A glutamate on one of the target's helices makes this site distinctive: in the starting model, an arginine and a lysine from the antibody's light chain both reach for it. The target is a helix-turn-helix domain protein from Bacillales, and the binder is an antibody Fv.

Target sequence: MNYSKLRGLRVSRKISLQEMADAIGLKTAGGYLRIETGENKLDAKHLPVIAKMFDIDLNDLTREIFFEDKVEQCSNKSYHSA

Starting binder: VH: EVQLVQSGAEVKKPGASVKVSCKASGYTSTFADDYWVRQAPGQGLEWIGEIFQEEGVINFNEKFKSRATLTVDTSTSTAYLELSSLRSEDTAVYYCAREEEVDYWGQGTLVTVSS VL: DIQMTQSPSSLSASVGDRVTITCKASQNVIFRFAWFQQKPGKAPKGLIRSATILLSGVPSRFSGSGSGTDFTLTISSLQPEDFATYYCQQKNSTSDTFGQGTKVEIK

The two are predicted to dock like this:
Amino acid sequence: MNYSKLRGLRVSRKISLQEMADAIGLKTAGGYLRIETGENKLDAKHLPVIAKMFDIDLNDLTREIFFEDKVEQCSNKSYHSA
Amino acid sequence: EVQLVQSGAEVKKPGASVKVSCKASGYTSTFADDYWVRQAPGQGLEWIGEIFQEEGVINFNEKFKSRATLTVDTSTSTAYLELSSLRSEDTAVYYCAREEEVDYWGQGTLVTVSS
Amino acid sequence: DIQMTQSPSSLSASVGDRVTITCKASQNVIFRFAWFQQKPGKAPKGLIRSATILLSGVPSRFSGSGSGTDFTLTISSLQPEDFATYYCQQKNSTSDTFGQGTKVEIK
């Protein structure tokens, strides 16, 4: 998971750590921070609410944090065929 | 629990600057986000700006962006708001707040700007 | 900037009454909506975050609802300590603004 991309999406939207914790049912900002740093896993069940908070399509969110960096680094071919 | 204690009231002339401190005591996280709100006499609340401490990012209400500075001294757990080029309409009570699972608020600092 | 309009600006009510305060945003607000209580001479106190999440220590008679542009704070059975001014707040990527406040007074 691309943790720096997840943080970038949140910070650019001026969403606090506590607001993210609220959205995914965690009590504390620290609980969410551990997900954003990779110390804890992000459960896929939370992706829909995060996509709504970020106001982006769920598929775009999934590509940006799980796949986009890998494809960019590895591809010498047309990106759309991958 | 967490207490936010602000510096005392200040009286300033137009054109001066003021620096309000907000010291956190008790348990608080070093990644908690701070924000500042003011309230002119008999008026509502106005958001000034915030610090996302973990990321080191500061966001301002556009109204204040050219005149306001937000800083944090982590060694003393103290946040600061500095507002320059003061005018009479800057007369207000200035509050600091810290966003955790509940919000903690300072007691407020009255800043009076009069000639 | 998003403007926040509270209704009513003031109201008189009796202990035990159901009180409803509304807040209308000039643009959509997704999840980032809060309610605050303020008593004279005191700092504001957070009641509700993310439109519907009751903060710890806030009595269960308080509730928040709404989405998009229309948000509501409800006090199911008003108590003597609830006479105060209430503010809504919205946050988005470009602004953080409060409503003008609703004063709840003893009838």
């Amino acid at each position: 998971m691309n943790y720096s991309k997840l943080r970038g999406l949140r910070v650019s939207r001026k969403i606090s750590l506590q607001e993210m914790a609220d959205a995914i049912g965690l009590k504390t900002a620290g609980g969410y921070l551990r997900i954003e740093t990779g110390e804890n896993k992000l459960d896929a069940k939370h992706l829909p609410v995060i996509a709504k908070m970020f106001d982006i399509d769920l598929n775009d969110l999934t590509r940006e944090i799980f796949f986009e960096d890998k494809v960019e680094q590895c591809s010498n071919k047309s990106y759309h065929s991958a | 629990e967490v207490q936010l204690v602000q510096s005392g009231a200040e009286v300033k002339k137009p054109g001066a600057s003021v620096k309000v401190s907000c010291k956190a005591s008790g348990y608080t996280s070093t990644f908690a986000d701070d924000y500042w709100v003011r309230q002119a006499p008999g008026q509502g609340l106005e958001w000034i700006g915030e610090i996302f401490q973990e990321e080191g990012v500061i966001n301002f209400n556009e109204k204040f962006k050219s005149r306001a500075t937000l800083t944090v001294d982590t060694s003393t757990s103290t946040a600061y708001l500095e507002l320059s080029s003061l005018r009479s309409e800057d007369t207000a009570v200035y509050y600091c707040a810290r966003e955790e699972e509940v919000d903690y608020w300072g007691q407020g600092t009255l800043v009076t700007v009069s000639s | 900037d998003i403007q926040m309009t509270q209704s009513p600006s003031s109201l008189s009510a009796s202990v035990g009454d159901r009180v409803t305060i509304t807040c209308k945003a000039s643009q959509n607000v997704i999840f980032r909506f809060a309610w605050f209580q303020q008593k004279p001479g005191k700092a504001p106190k957070g009641l509700i975050r993310s439109a519907t999440i009751l903060l710890s220590g806030v009595p269960s008679r308080f509730s928040g609802s709404g989405s998009g542009t229309d948000f509501t704070l409800t006090i199911s059975s008003l108590q003597p300590e609830d006479f105060a001014t209430y503010y809504c707040q919205q946050k988005n990527s470009t602004s953080d603004t409060f409503g003008q406040g609703t004063k709840v007074e003893i009838k």

Every structure here is computed, and the effect of each mutation is inferred from those predictions, never measured. H: and L: mark the binder's heavy and light chains, each numbered sequentially; residues without a prefix are the target's. Each step mutates the template, the best design so far.

Step 1. L:S50, in CDR-L2, grazes D22. True or false: L:S50D would cost the binder some of its predicted binding.

Result: True, and the loss is large. No reliable pose emerges, probably because the new carboxylate is repelled by D22. The template stays.

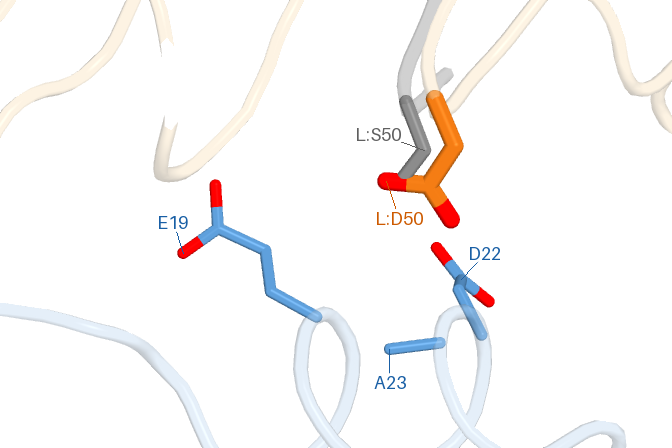
L:S50D laid onto the earlier pose near E19, D22 and A23, with the old side chain gray, the new one orange and target residues blue. Only one of the repeated predictions is pictured each time, with dashes for its possible hydrogen bonds; some don't hold up in repeat predictions, and the text doesn't count them.

Step 2. In CDR-L1, L:F31 rests on V49, K52 and M53, while L:R32 pairs with E19, touches I15 and hydrogen-bonds to the R13 and K14 backbone. L:N92 has no lasting contact. How does L:F31Y+L:R32L+L:N92K alter modelled recognition?

Result: Recognition is about unchanged, and the template stays. The tyrosine only brushes K52 and M53, and the lysine finds no partner. The leucine lies against I15, E19 and M53, so nonpolar packing may offset the arginine's lost polar bonds.

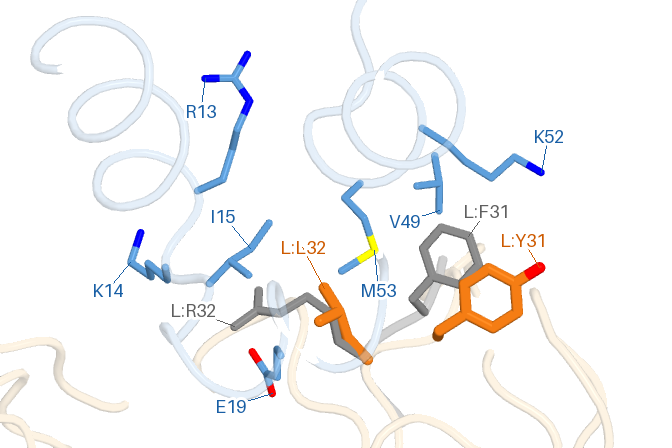
L:R32L and L:F31Y with R13, K14, I15, E19, V49, K52 and M53.

Step 3. H:E101, in CDR-H3, skims Q18 and K27. I need a binder predicted to be at least as good as the template. Does H:E101N clear that bar?

Result: Yes, it roughly matches the template without replacing it. The asparagine skims the same residues and T28, suggesting that the charge contributes little here.

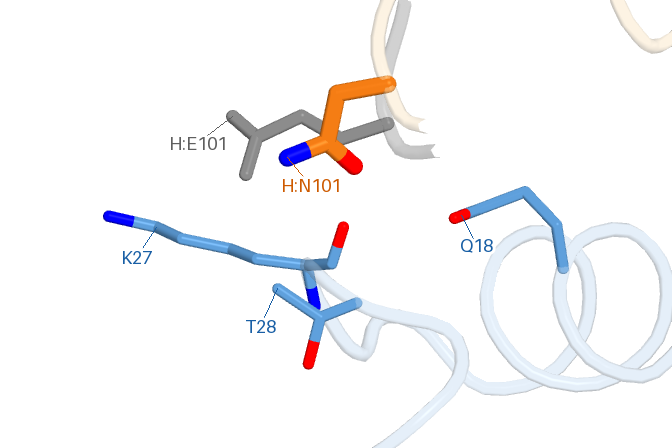
H:E101N with Q18, K27 and T28.

Step 4. H:E101 and L:S50 touch the target lightly, while L:R32 grips E19 and the R13–K14 backbone. Before I order H:E101S+L:R32H+L:S50D, is it expected to hurt binding?

Result: Yes, predicted binding suffers badly, and the template stays. The model finds no dependable pose. L:S50D did this alone, so the other mutations cannot be judged.

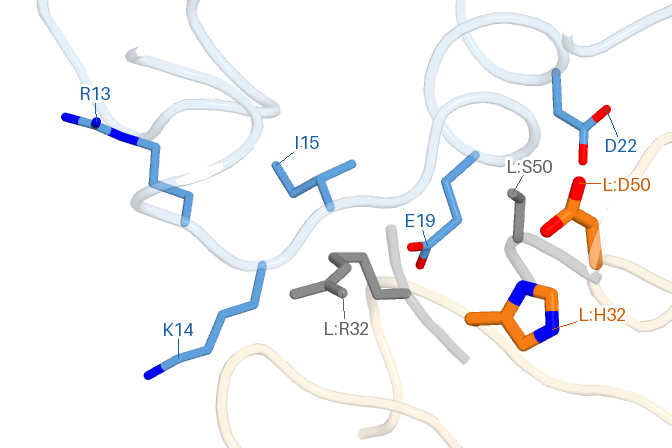
L:R32H and L:S50D with R13, K14, I15, E19 and D22.

Step 5. H:E55, in CDR-H2, pairs with R10 and touches V11, but lies near the like-charged E36. H:Q53 and L:N92 make no lasting contact. Does H:Q53L+H:E55N+L:N92W weaken or strengthen predicted binding?

Result: It strengthens it, and all three mutations enter the template. The tryptophan reaches D55 from CDR-L3, the asparagine grazes V11, and the leucine stays out of contact. H:E54 takes over the salt bridge to R10. Added surface or relief from repulsion could explain the gain, but no single mutation can be credited.

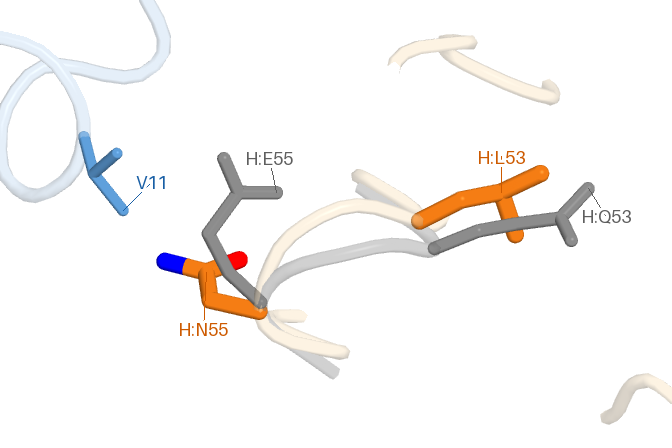
H:E55N and H:Q53L with V11, the old binder laid onto the new pose.

Step 6. L:I30, in CDR-L1, now leans on M53. True or false: L:I30V would cost the binder some of its predicted binding.

Result: False; binding is retained at about the same level, and the template stays. The shorter valine only brushes K52, so the contact with M53 seems dispensable.

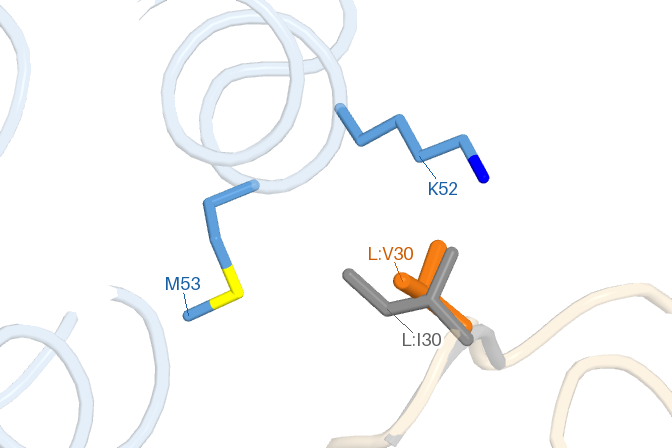
L:I30V with K52 and M53.

Step 7. H:N59 touches K14, and L:F31 covers A23, V49 and M53. L:R32 holds E19, M53 and the K14 backbone. How does H:N59I+L:F31V+L:R32W alter modelled recognition?

Result: Recognition worsens sharply, and the template stays. Without a trustworthy pose, the cause is uncertain. Leucine was tolerated at L:32 in another combination, so the tryptophan's bulk is one suspect, though either companion mutation could be responsible.

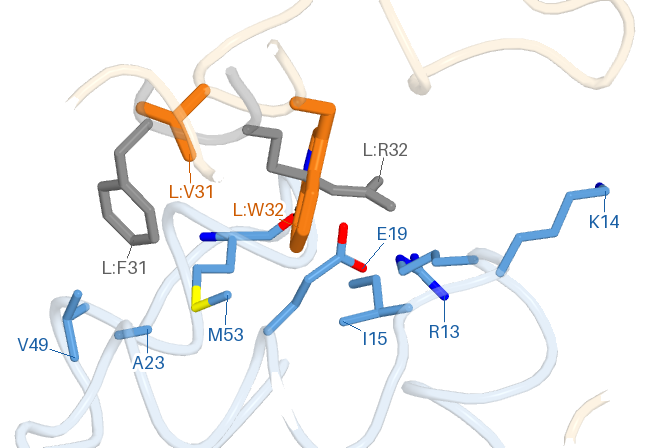
L:R32W and L:F31V with R13, K14, I15, E19, A23, V49 and M53.

Step 8. H:V57, in CDR-H2, has no stable contact in the current template. Does H:V57S meet my bar of equal or better predicted binding?

Result: Yes, it surpasses the template and is carried forward. The serine hydrogen-bonds to K14, while H:F52 and H:E54 settle onto V11 and H:E101 onto A29. A small hydroxyl probably suits the lysine's charged tip better than valine's methyl groups do.

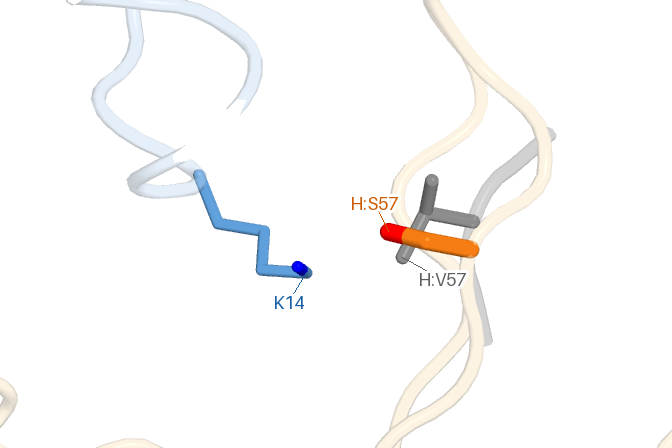
H:V57S with K14.

Step 9. H:E54 forms salt bridges with R7 and R10 and touches V11. H:S57 hydrogen-bonds to K14, and L:S50 now does so to D22. Before H:E54V+H:S57E+L:S50N goes on the order sheet, does the model say it hurts binding?

Result: Yes, severely, and the template stays. The valine lies against L17, away from the arginines, while the glutamate and asparagine make only glancing contacts. Losing these polar bonds together is the likely cause, though their shares cannot be separated.

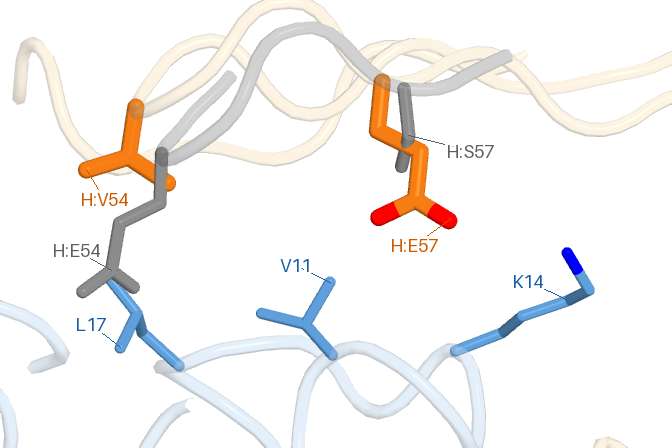
H:E54V and H:S57E with V11, K14 and L17, the old binder laid onto the new pose.

Step 10. H:N55 sits against V11. Does H:N55D weaken or strengthen predicted binding?

Result: Neither; it holds about steady, and the template stays. The similarly shaped aspartate keeps the V11 contact. Since an acid is tolerated here, removing charge alone may not explain the gain in step 5.

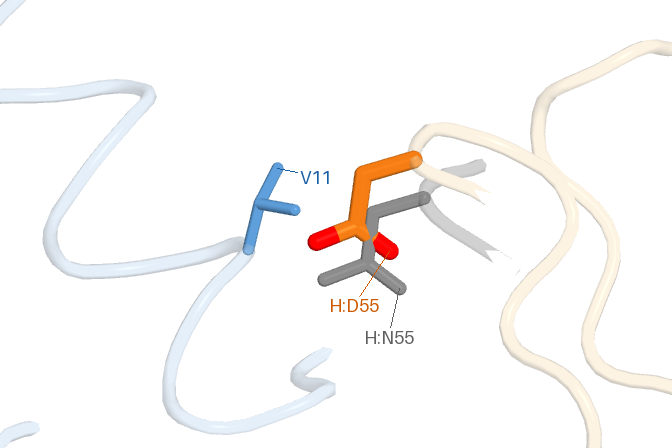
H:N55D with V11.

Step 11. H:F52, in CDR-H2, lies across V11, K14 and I15. True or false: H:F52D would cost the binder some of its predicted binding.

Result: True, much is lost, and the template stays. The aspartate keeps no lasting contact, and H:E54 slips off V11. Despite the nearby lysine, this patch appears to need a broad nonpolar face, which can cover the hydrocarbon stem of K14 along with its neighbours.

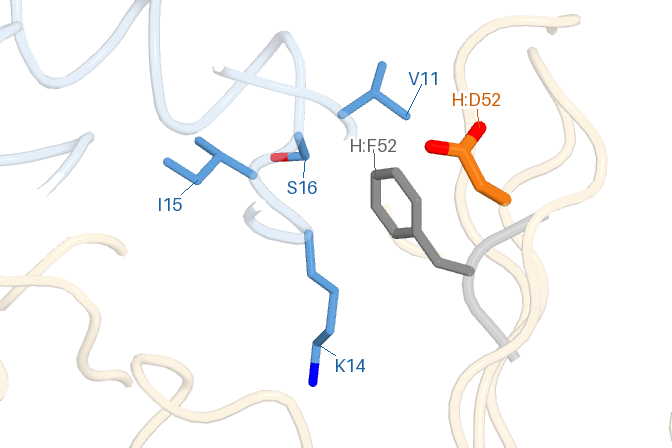
H:F52D with V11, K14, I15 and S16.

Step 12. L:F31 packs against A23, V49 and M53. How does L:F31I alter modelled recognition?

Result: Recognition improves, and the mutation joins the template. The isoleucine gives up V49 but keeps A23 and M53, and neighbouring L:R32 regains its hydrogen bond to the R13 backbone. A hydrophobic side chain more compact than the ring may let the loop seat better.

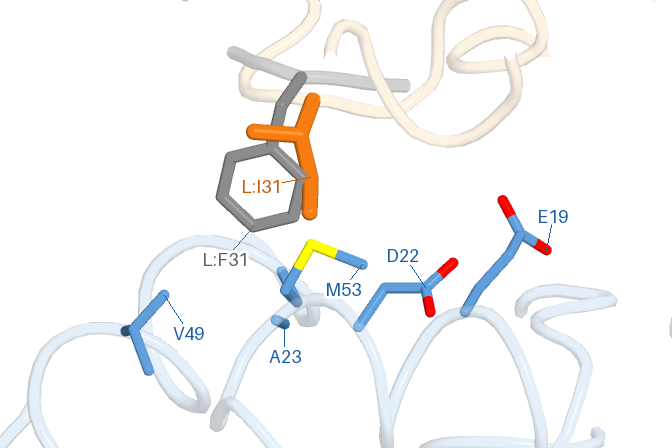
L:F31I with E19, D22, A23, V49 and M53.

Step 13. L:T94, in CDR-L3, has no regular partner on the target. Is L:T94E predicted to be at least as good as the template?

Result: Yes, it is about level, and the template stays. The glutamate finds no partner either. L:R32 loses its bond to R13 at no evident cost, so that bond alone is unlikely to explain step 12.

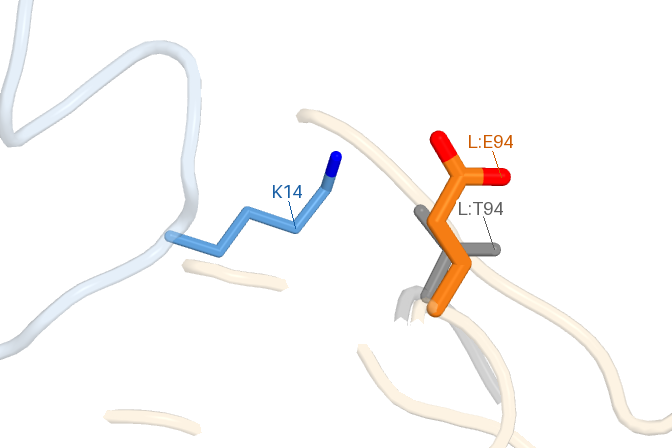
L:T94E with K14.

Step 14. L:I31 contacts A23 and M53, L:W92 lies on M53 and D55, and H:A32 stays clear of the target. Before I order H:A32P+L:I31N+L:W92D, is it expected to hurt binding?

Result: Yes, predicted binding falls steeply, and the template stays. The asparagine merely skims D22, A23 and M53, and neither the aspartate nor the proline holds a contact. Stripping the nonpolar cover from M53 is a plausible cause, though an acid near D55 or a proline stiffening CDR-H1 could contribute.

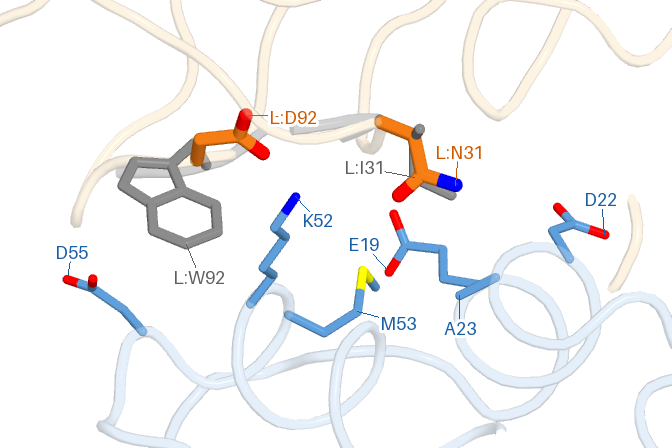
L:I31N and L:W92D with E19, D22, A23, K52, M53 and D55.

Step 15. In CDR-H1, H:F31 rests on L17 and H:D33 has no lasting contact. L:I30 now touches K52. Does H:F31N+H:D33N+L:I30V weaken or strengthen predicted binding?

Result: Neither; it is essentially steady, and the template stays. H:N31 still meets L17, L:V30 still meets K52, and H:N33 remains unengaged. The contact with L17 apparently does not require an aromatic ring.

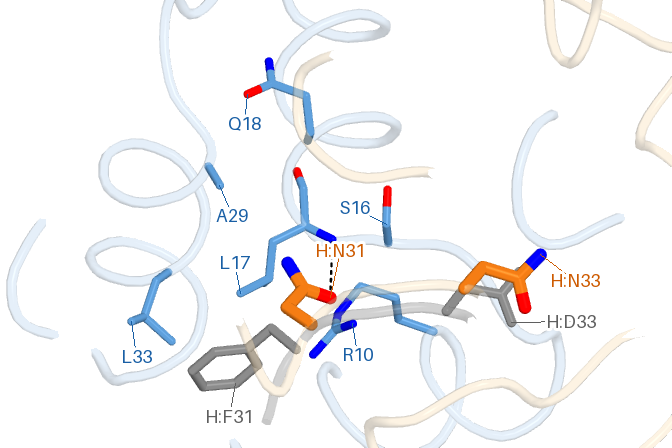
H:F31N and H:D33N with R10, S16, L17, Q18, A29 and L33.

The best design is the template from step 12, carrying H:Q53L+H:E55N+H:V57S+L:F31I+L:N92W. Its predicted binding is far better than that of the starting design, and its interface is modelled with confidence.

Final binder: VH: EVQLVQSGAEVKKPGASVKVSCKASGYTSTFADDYWVRQAPGQGLEWIGEIFLENGSINFNEKFKSRATLTVDTSTSTAYLELSSLRSEDTAVYYCAREEEVDYWGQGTLVTVSS VL: DIQMTQSPSSLSASVGDRVTITCKASQNVIIRFAWFQQKPGKAPKGLIRSATILLSGVPSRFSGSGSGTDFTLTISSLQPEDFATYYCQQKWSTSDTFGQGTKVEIK

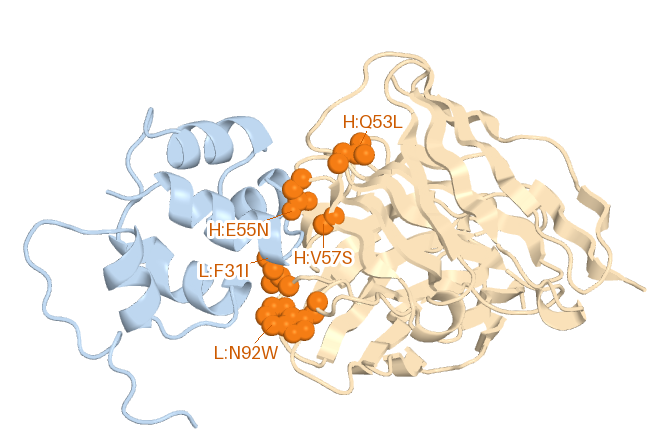
The final complex, with the target pale blue, the binder pale orange and side chains that differ from the start as orange spheres.

What does this target want from a binder? The predictions favor nonpolar cover in two places. One is V11, K14 and I15, under the ring of H:F52. The other is M53 and its neighbours, met by isoleucine at L:31 and tryptophan at L:92, the latter tested only in combinations.

Around these patches, the models favor complementary charges: H:E54 against R7 and R10, H:E50 against K14, L:R32 against E19 and L:R49 against D22. None was tested alone, and leucine can replace L:R32 in at least one combination. Serine is favored at L:50, beside D22, and at H:57, although its hydrogen bond to K14 does not persist in the final model. H:31, H:55, H:101, L:30 and L:94 appear more forgiving.

The clearest things to avoid are aspartate at L:50 or H:52, each predicted to be very damaging alone. Combinations that make L:31 and L:92 polar, remove the acid at H:54 or put tryptophan at L:32 are also disfavored, with less certainty about which mutation is responsible.